# Nanobody substitutions against an integrase arm-type DNA-binding domain

The target was an integrase arm-type DNA-binding domain-containing protein from Rhodobacterales, possibly represented here by a single domain.

Target sequence: MPSLRLTRKSVDALPLTTAGQEFYRDDILRGFGVRVGTRSKVFFAEGQVDRQTKRVSIGRADVIAVDVARKRALGLLSAMAAGRDPSADRRALRS

Starting nanobody (VHH), numbered sequentially rather than by an antibody scheme: EVQLVESGGGVVQPGGSLRLSCVASRIDFSRHLLAWYRQTPGNQRDWLATILSKDLINYADSVKGRFTVSRDNAKNTVYLQMNSLRPEDTALYYCRDLYSKYWGQGTLVTVSS

Predicted structure:
Amino acid sequence: MPSLRLTRKSVDALPLTTAGQEFYRDDILRGFGVRVGTRSKVFFAEGQVDRQTKRVSIGRADVIAVDVARKRALGLLSAMAAGRDPSADRRALRS
Amino acid sequence: EVQLVESGGGVVQPGGSLRLSCVASRIDFSRHLLAWYRQTPGNQRDWLATILSKDLINYADSVKGRFTVSRDNAKNTVYLQMNSLRPEDTALYYCRDLYSKYWGQGTLVTVSS
């Protein structure tokens, strides 16, 4: 599982896949990363809720700046560490 | 193995201030994600603040503007400065290393008139 400092330049340099998805971890904030597919790059936060690993999407790299995404990841990681599942809360609000 | 020790708790009047400390051992403190929590007698453990660096800090809405988290990597210490304390801030305060998942023993803060 590759790890690098996620910056605008380093994320832009990641090659799109020909098939499937590849995951890259930020070396500044552990738990923050980017998922790279055939057409897009999507930032995520990955933490544990009740000893289960949860990965929560933050936003597309072509829409949200890396620094903004990392700050949002910090909030998501903090919530997951407190035992909350931010994706479950988000889905409940939309229902 | 990681050890976290909180200190600085005590009794204070409403409107007062306290500074809590959390000293960590046996880790490279500078790259660890540290957080403050509190727990009331009703068994709720509430997240308060998380810090990686001076530029990566997040606060719960309930304490924004009143509490400030900081760290001193040379001393392996994270601080929680609590201002404008209210009776509802009475709780056992914990620090936690989110990467190693260790908790401290807690330090008691009592805000009473």

All structures and changes in binding were computed from modelled interfaces, not measured.

## p.Lys101Gly

The starting design served as the first reference, the running best against which a variant was compared. Its Lys101, in CDR3, had no stable contact with the target. Substitution with glycine increased predicted affinity, and the variant became the reference. Gly101 made no stable contact either, so the interface offered no direct explanation. Removing a positive charge near a basic target, or freeing the CDR3 backbone, may have helped.

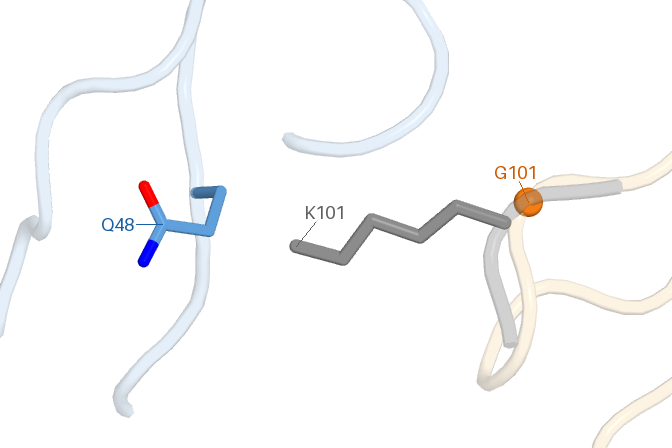
The p.Lys101Gly substitution and target Gln48, with the old side chain in gray, the new residue in orange and the target in blue. Dashes in these pictures mark polar contacts in a single prediction; only those that persist from model to model count as bonds in the text.

## p.Leu52Thr

Binder Leu52, in CDR2, packed against Ile28 and Leu29 in a target loop. With threonine in its place, predicted affinity decreased sharply, and the variant was discarded. No reliable binding mode was obtained. The shorter, polar, β-branched side chain was probably a poor substitute for leucine on this hydrophobic patch.

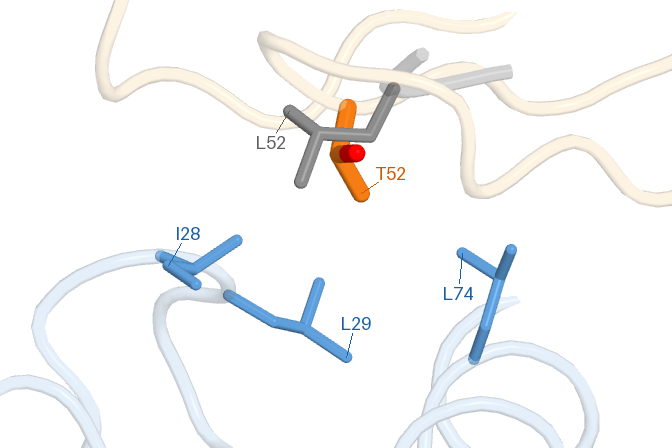
Binder p.Leu52Thr with target Ile28, Leu29 and Leu74.

## p.Leu56Ser

Serine replaced CDR2 Leu56, which lay against Arg70 of the target helix. Predicted affinity decreased, and the reference was kept.

Ser56 only grazed target Leu74. Binder Leu52 lost target Ile28, and binder Tyr99 exchanged its backbone-mediated hydrogen bonds with target Arg30 for a bond to that residue's side chain. New packing of binder Leu33 on target Leu77, and of binder Asn58 on target Ser78, did not compensate. Serine was probably too small to cover the aliphatic stem of Arg70.

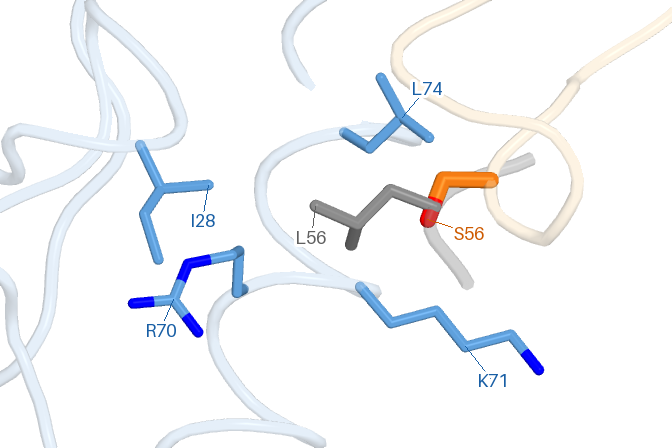
Binder p.Leu56Ser with target Ile28, Arg70, Lys71 and Leu74.

## p.Tyr99Trp

Tyr99 of CDR3 packed against target Arg30 and formed hydrogen bonds involving both residues' backbones. Exchanging it for tryptophan raised predicted affinity, and this variant, which retained Gly101, became the reference.

Trp99 kept the packing without the hydrogen bonds. Its broader ring may have covered the arginine better, as aromatic faces suit the guanidinium group. Binder Leu33 also reached target Leu77, and binder Asn58 reached target Ser78, although the same additions had accompanied a decrease with p.Leu56Ser.

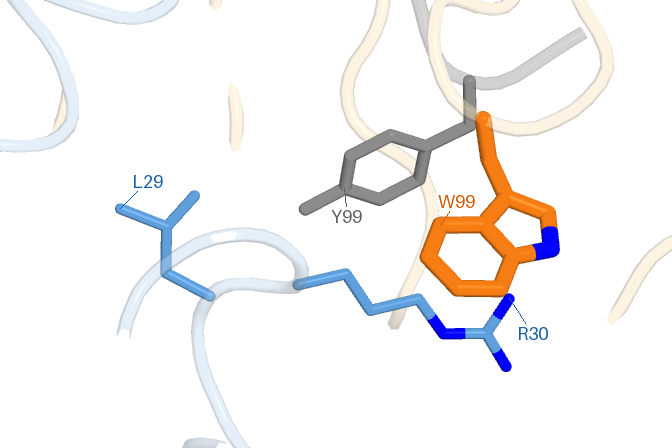
Binder p.Tyr99Trp with target Leu29 and Arg30.

## p.Thr50Gln

CDR2 Thr50, hydrogen-bonded to Ser78 of the target helix, was changed to glutamine. A large decrease in predicted affinity ruled the variant out. The complex could not be modelled with confidence. Glutamine can also form hydrogen bonds, but its longer side chain may have overshot a partner that lay within threonine's reach.

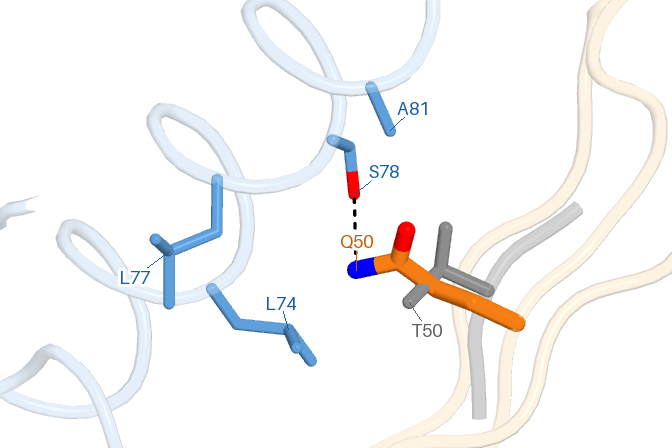
Binder p.Thr50Gln with target Leu74, Leu77, Ser78 and Ala81.

## p.Asp55Glu

Asp55 of CDR2 made only marginal contact with target Lys71. Lengthening it to glutamate lowered predicted affinity substantially, and the substitution was not adopted. Glu55 kept the same charge and the same marginal contact, leaving the decrease unexplained.

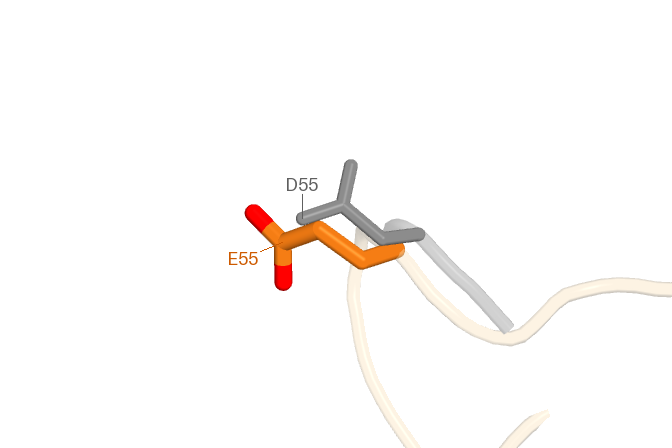
Binder p.Asp55Glu, with no target residue near enough to be drawn.

## p.Ile57Lys

Lysine was introduced in place of CDR2 Ile57, which brushed target Leu74. Predicted affinity fell steeply, and the reference stood. The variant had no dependable placement on the target. So faint an original contact could hardly account for this, and isoleucine may instead have supported the strand carrying binder residues 56 and 58.

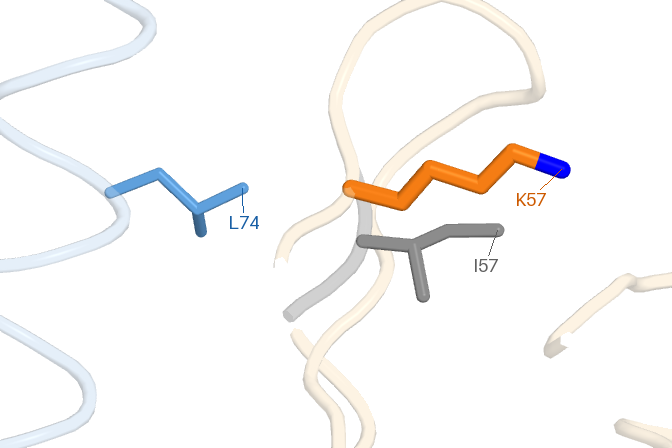
Binder p.Ile57Lys with target Leu74.

## p.Arg31Tyr/p.Thr50Ile/p.Leu52Phe

In the reference, CDR1 Arg31 hydrogen-bonded to the backbone of target Asp27, binder Thr50 bonded to target Ser78, and binder Leu52 packed on target Ile28 and Leu29. Their joint replacement with tyrosine, isoleucine and phenylalanine, respectively, greatly decreased predicted affinity and was rejected.

Tyr31 only skimmed target Asp27 and Arg30. Ile50 packed against target Leu74 and Ser78 without a hydrogen bond, while Phe52 kept leucine's partners. Binder Trp47 gained target Ala81, but binder Leu33 lost target Leu29 and Leu74. Added bulk may have displaced Leu33 while polar anchors were lost, though no single substitution could be held responsible.

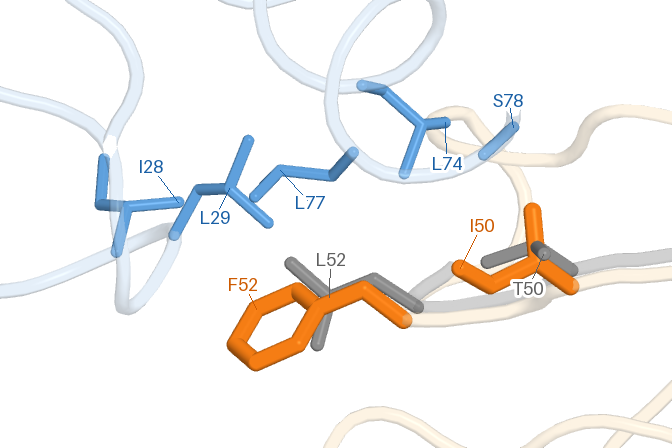
Binder p.Thr50Ile and p.Leu52Phe with target Ile28, Leu29, Leu74, Leu77 and Ser78.

## p.Leu56Ile

Binder Leu56, which in the current reference packed against target Arg70, Lys71 and Leu74, was converted to its isomer isoleucine. The result was a large drop in predicted affinity, and leucine was retained. The model did not settle on a credible complex. Because size and hydrophobicity were preserved, branching next to the backbone may have disturbed the loop or its fit to the helix.

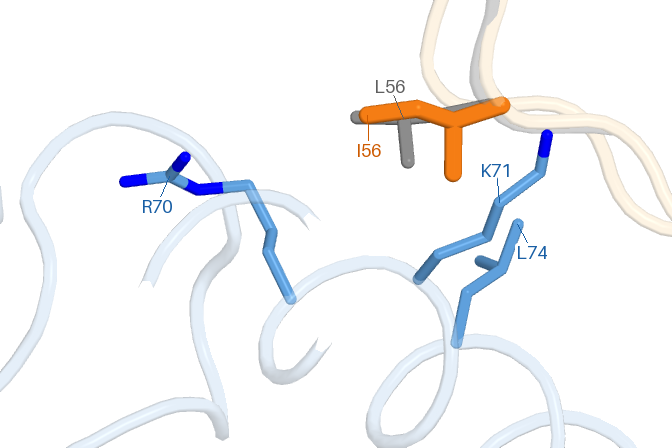
Binder p.Leu56Ile, superimposed on the reference pose, with target Arg70, Lys71 and Leu74.

## p.Leu33Met

CDR1 Leu33 bridged Leu29 of the target loop and Leu74 and Leu77 of the target helix. Methionine at this position decreased predicted affinity markedly and was not kept. Its contacts could not be assigned reliably. A flexible, unbranched chain may have filled this leucine cluster less snugly, despite remaining hydrophobic.

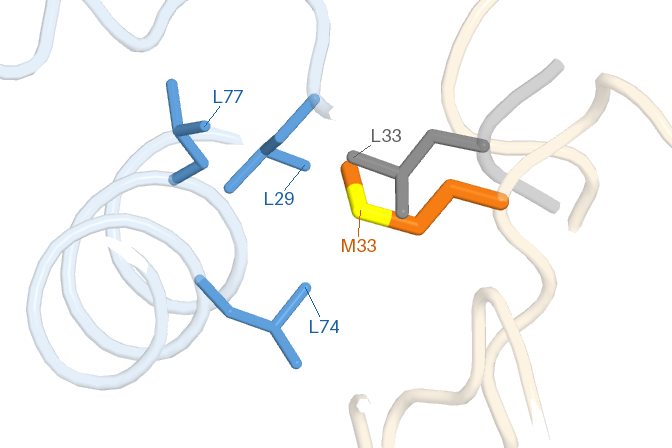
Binder p.Leu33Met with target Leu29, Leu74 and Leu77.

## p.Leu33Gly

The same binder leucine, lying against target Leu29, Leu74 and Leu77, was next replaced with glycine. Predicted affinity decreased heavily, leaving the reference in place. The docking was again uncertain. Removing the side chain probably left a gap in the hydrophobic centre of the interface and may have loosened CDR1.

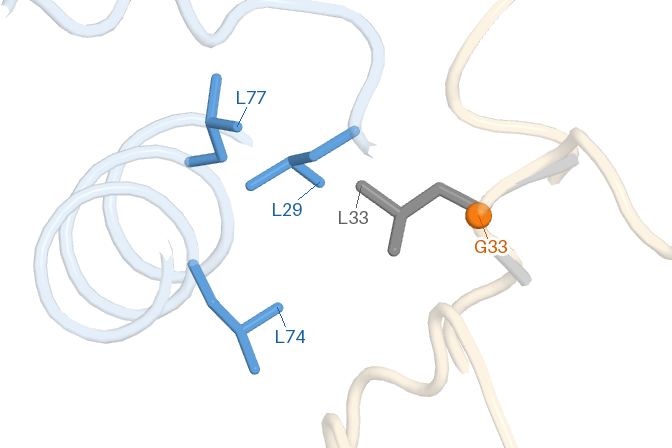
Binder p.Leu33Gly with target Leu29, Leu74 and Leu77.

## p.Leu33Phe/p.Thr50Glu/p.Leu56Met

This variant placed phenylalanine at binder Leu33, in the target's leucine cluster; glutamate at binder Thr50, the partner of target Ser78; and methionine at binder Leu56, against target Arg70, Lys71 and Leu74. It showed a large decrease in predicted affinity and was set aside. No trustworthy pose emerged. Crowding or a buried charge could have contributed, but the individual effects were not separable.

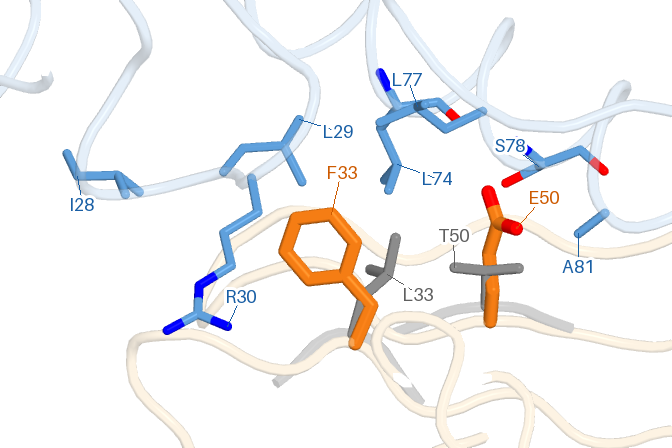
Binder p.Leu33Phe and p.Thr50Glu, overlaid on the reference pose, with target residues including Leu29, Leu74, Leu77 and Ser78.

## p.Leu52Lys/p.Leu56Lys/p.Trp99Phe

Lysines replaced binder Leu52, which contacted target Ile28 and Leu29, and binder Leu56, which contacted target Arg70, Lys71 and Leu74. Phenylalanine replaced binder Trp99 beside target Arg30. Predicted affinity was far lower, and none of the substitutions was carried forward. The binding mode was unresolved. Positive charges facing hydrophobic and basic surfaces were a plausible cause, while the effect of Phe99 alone remained unknown.

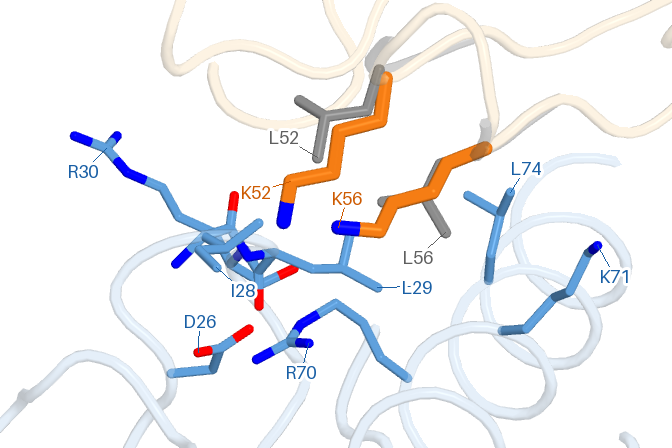
Binder p.Leu52Lys and p.Leu56Lys, superimposed on the reference pose, with target residues including Ile28, Leu29, Arg70 and Lys71.

## p.Trp99Lys

Binder Trp99, resting on target Arg30, was changed to lysine. This cut predicted affinity sharply, and tryptophan stayed. The nanobody could not be positioned with confidence. Lysine lacked the aromatic face shared by tyrosine and tryptophan, and its charge probably repelled the arginine.

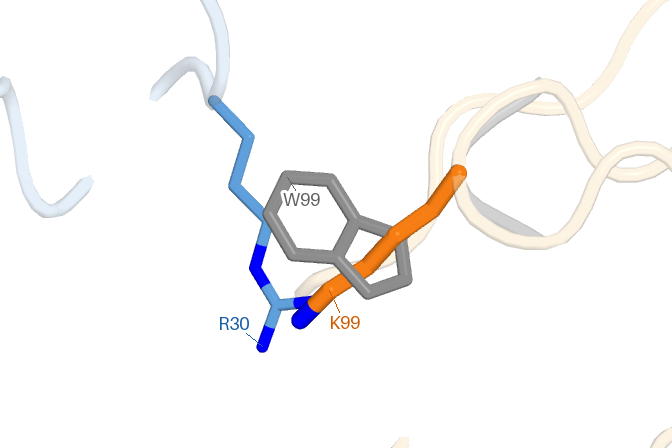
Binder p.Trp99Lys, overlaid on the reference pose, with target Arg30.

## p.Arg96Phe

Phenylalanine was substituted for CDR3 Arg96, which had hydrogen-bonded to the backbone of target Ala81 in the starting design but only grazed that residue in the reference. Predicted affinity decreased greatly, so arginine was kept. No convincing complex was obtained. The marginal contact explained little, but a rigid ring at the base of CDR3 may have shifted binder residues 98 and 99.

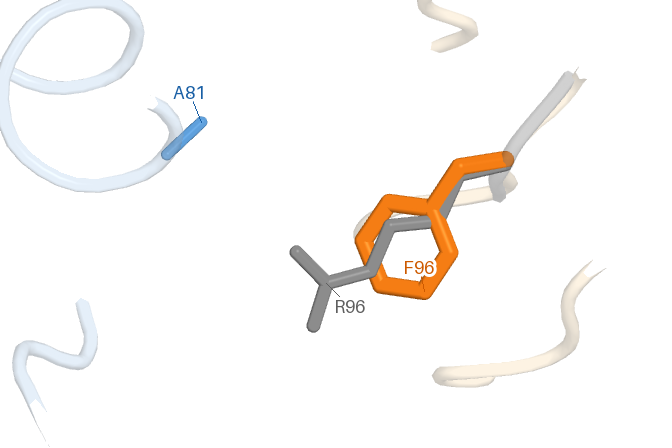
Binder p.Arg96Phe, superimposed on the reference pose, with target Ala81.

## p.Leu52Ile

Binder Leu52, packed on target Ile28 and Leu29, was replaced with isoleucine. A steep decrease in predicted affinity followed, and the reference was unchanged. As with threonine, the pose was unreliable. Both replacements were β-branched, suggesting that this site depended on leucine's shape as well as its hydrophobicity.

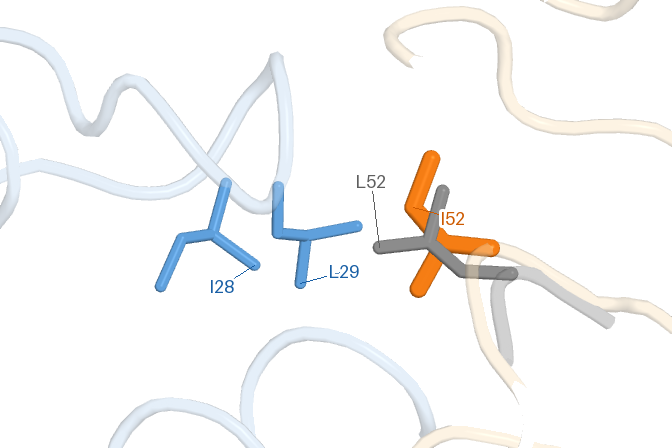
Binder p.Leu52Ile with target Ile28 and Leu29.

## p.Ile57Gln

Glutamine took the place of binder Ile57, at the edge of target Leu74. Predicted affinity decreased by a wide margin, and the variant was dropped. Its interface could not be defined. Since glutamine is neutral, charge alone was unlikely to explain the similar result with lysine. Both results fitted a structural role for isoleucine in CDR2.

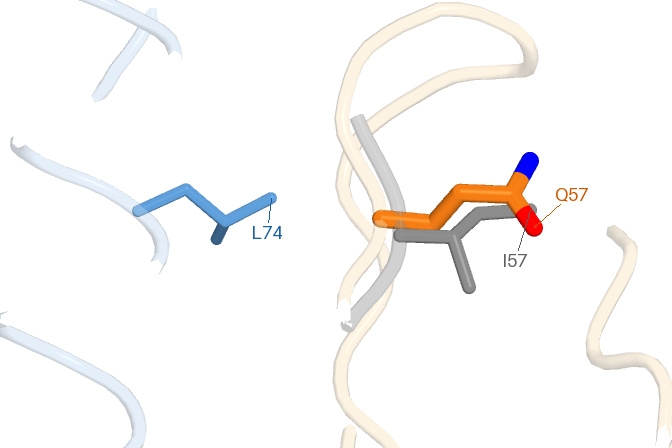
Binder p.Ile57Gln with target Leu74.

## p.Thr50Pro/p.Leu56Val/p.Trp99Arg

Proline replaced binder Thr50 opposite target Ser78, valine replaced binder Leu56 against target Arg70, Lys71 and Leu74, and arginine replaced binder Trp99 on target Arg30. The combination strongly decreased predicted affinity and was discarded. It yielded no well-supported pose. Proline removed a hydroxyl and could have distorted the strand, valine introduced β-branching, and arginine faced a like charge, so any of them might have contributed.

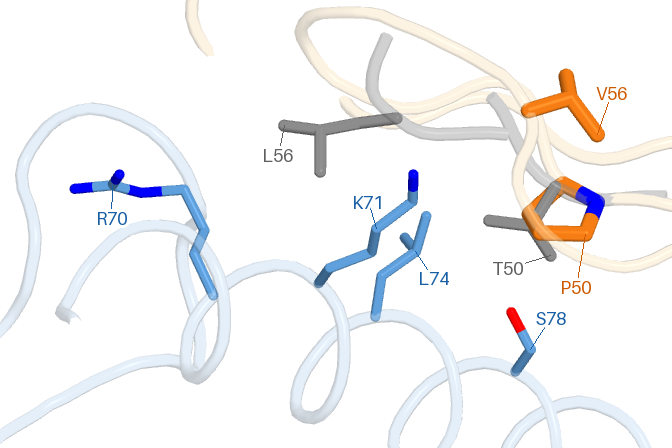
Binder p.Thr50Pro and p.Leu56Val, overlaid on the reference pose, with target Arg70, Lys71, Leu74 and Ser78.

## p.Asp55Glu/p.Asn58Asp/p.Trp99Tyr

Binder Asp55, which brushed target Lys71, became glutamate, and CDR2 Asn58, which packed on target Leu74 and Ser78, became aspartate. Binder Trp99, against target Arg30, reverted to tyrosine. Predicted affinity increased, and the variant became the reference.

Glu55 remained marginal to target Lys71, and Asp58 packed only on target Leu74. Tyr99 packed on target Arg30 and regained a hydrogen bond to its backbone, while binder Leu33 lost target Leu74 and Leu77. The added negative charge may have complemented the basic helix, although no salt bridge appeared. No substitution could be credited individually. Glu55 alone had been strongly unfavorable and tyrosine had earlier been outperformed by tryptophan, so their effects may have depended on context.

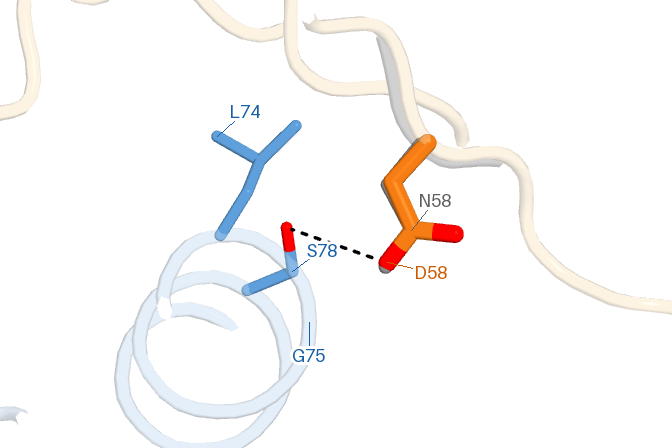
Binder p.Asn58Asp with target Leu74, Gly75 and Ser78.

## Final design

The best design carried p.Asp55Glu/p.Asn58Asp/p.Lys101Gly relative to the start. Its predicted affinity was far higher, and its interface was modelled with confidence.

Final sequence: EVQLVESGGGVVQPGGSLRLSCVASRIDFSRHLLAWYRQTPGNQRDWLATILSKELIDYADSVKGRFTVSRDNAKNTVYLQMNSLRPEDTALYYCRDLYSGYWGQGTLVTVSS

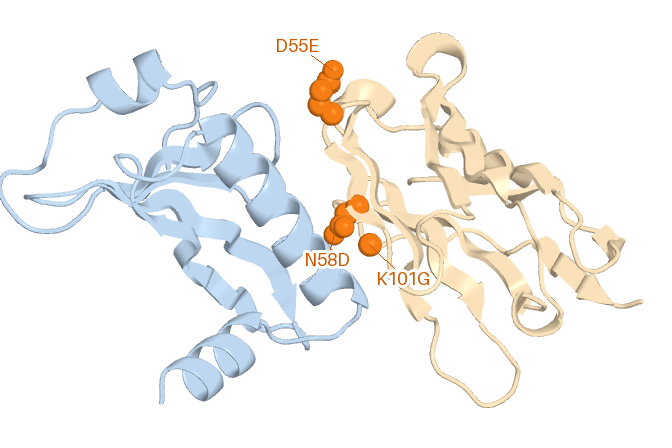
The final complex, with the target in pale blue, the binder in pale orange and the side chains differing from the start as orange spheres.

## Binder features favored by the predictions

The predictions favored a close hydrophobic fit across the target's loop and helix. Binder Leu33 and Leu52 covered target Leu29, with Leu52 also reaching target Ile28, and binder Leu56 lay along target Arg70 and Lys71. Leucine was preferred at each position, even over methionine at 33 or isoleucine at 52 and 56.

Target Ser78 was best served by the short hydroxyl-bearing side chain of binder Thr50, and target Arg30 by tyrosine or tryptophan at binder position 99. Binder Asp58 rested on target Leu74. Farther along the helix, framework Trp47 packed on target Ser78 and Ala82, framework Tyr37 hydrogen-bonded to the backbone of target Ala81, and CDR3 Leu98 packed on that alanine. These last three binder positions were never varied.

The predictions also favored keeping binder Ile57 and Arg96 despite their slight contacts, placing glycine at 101, and taking Glu55 only in combination with Asp58 and Tyr99. They argued against lysine facing target Arg30, longer side chains at binder position 50, and β-branched or truncated replacements for the interface leucines.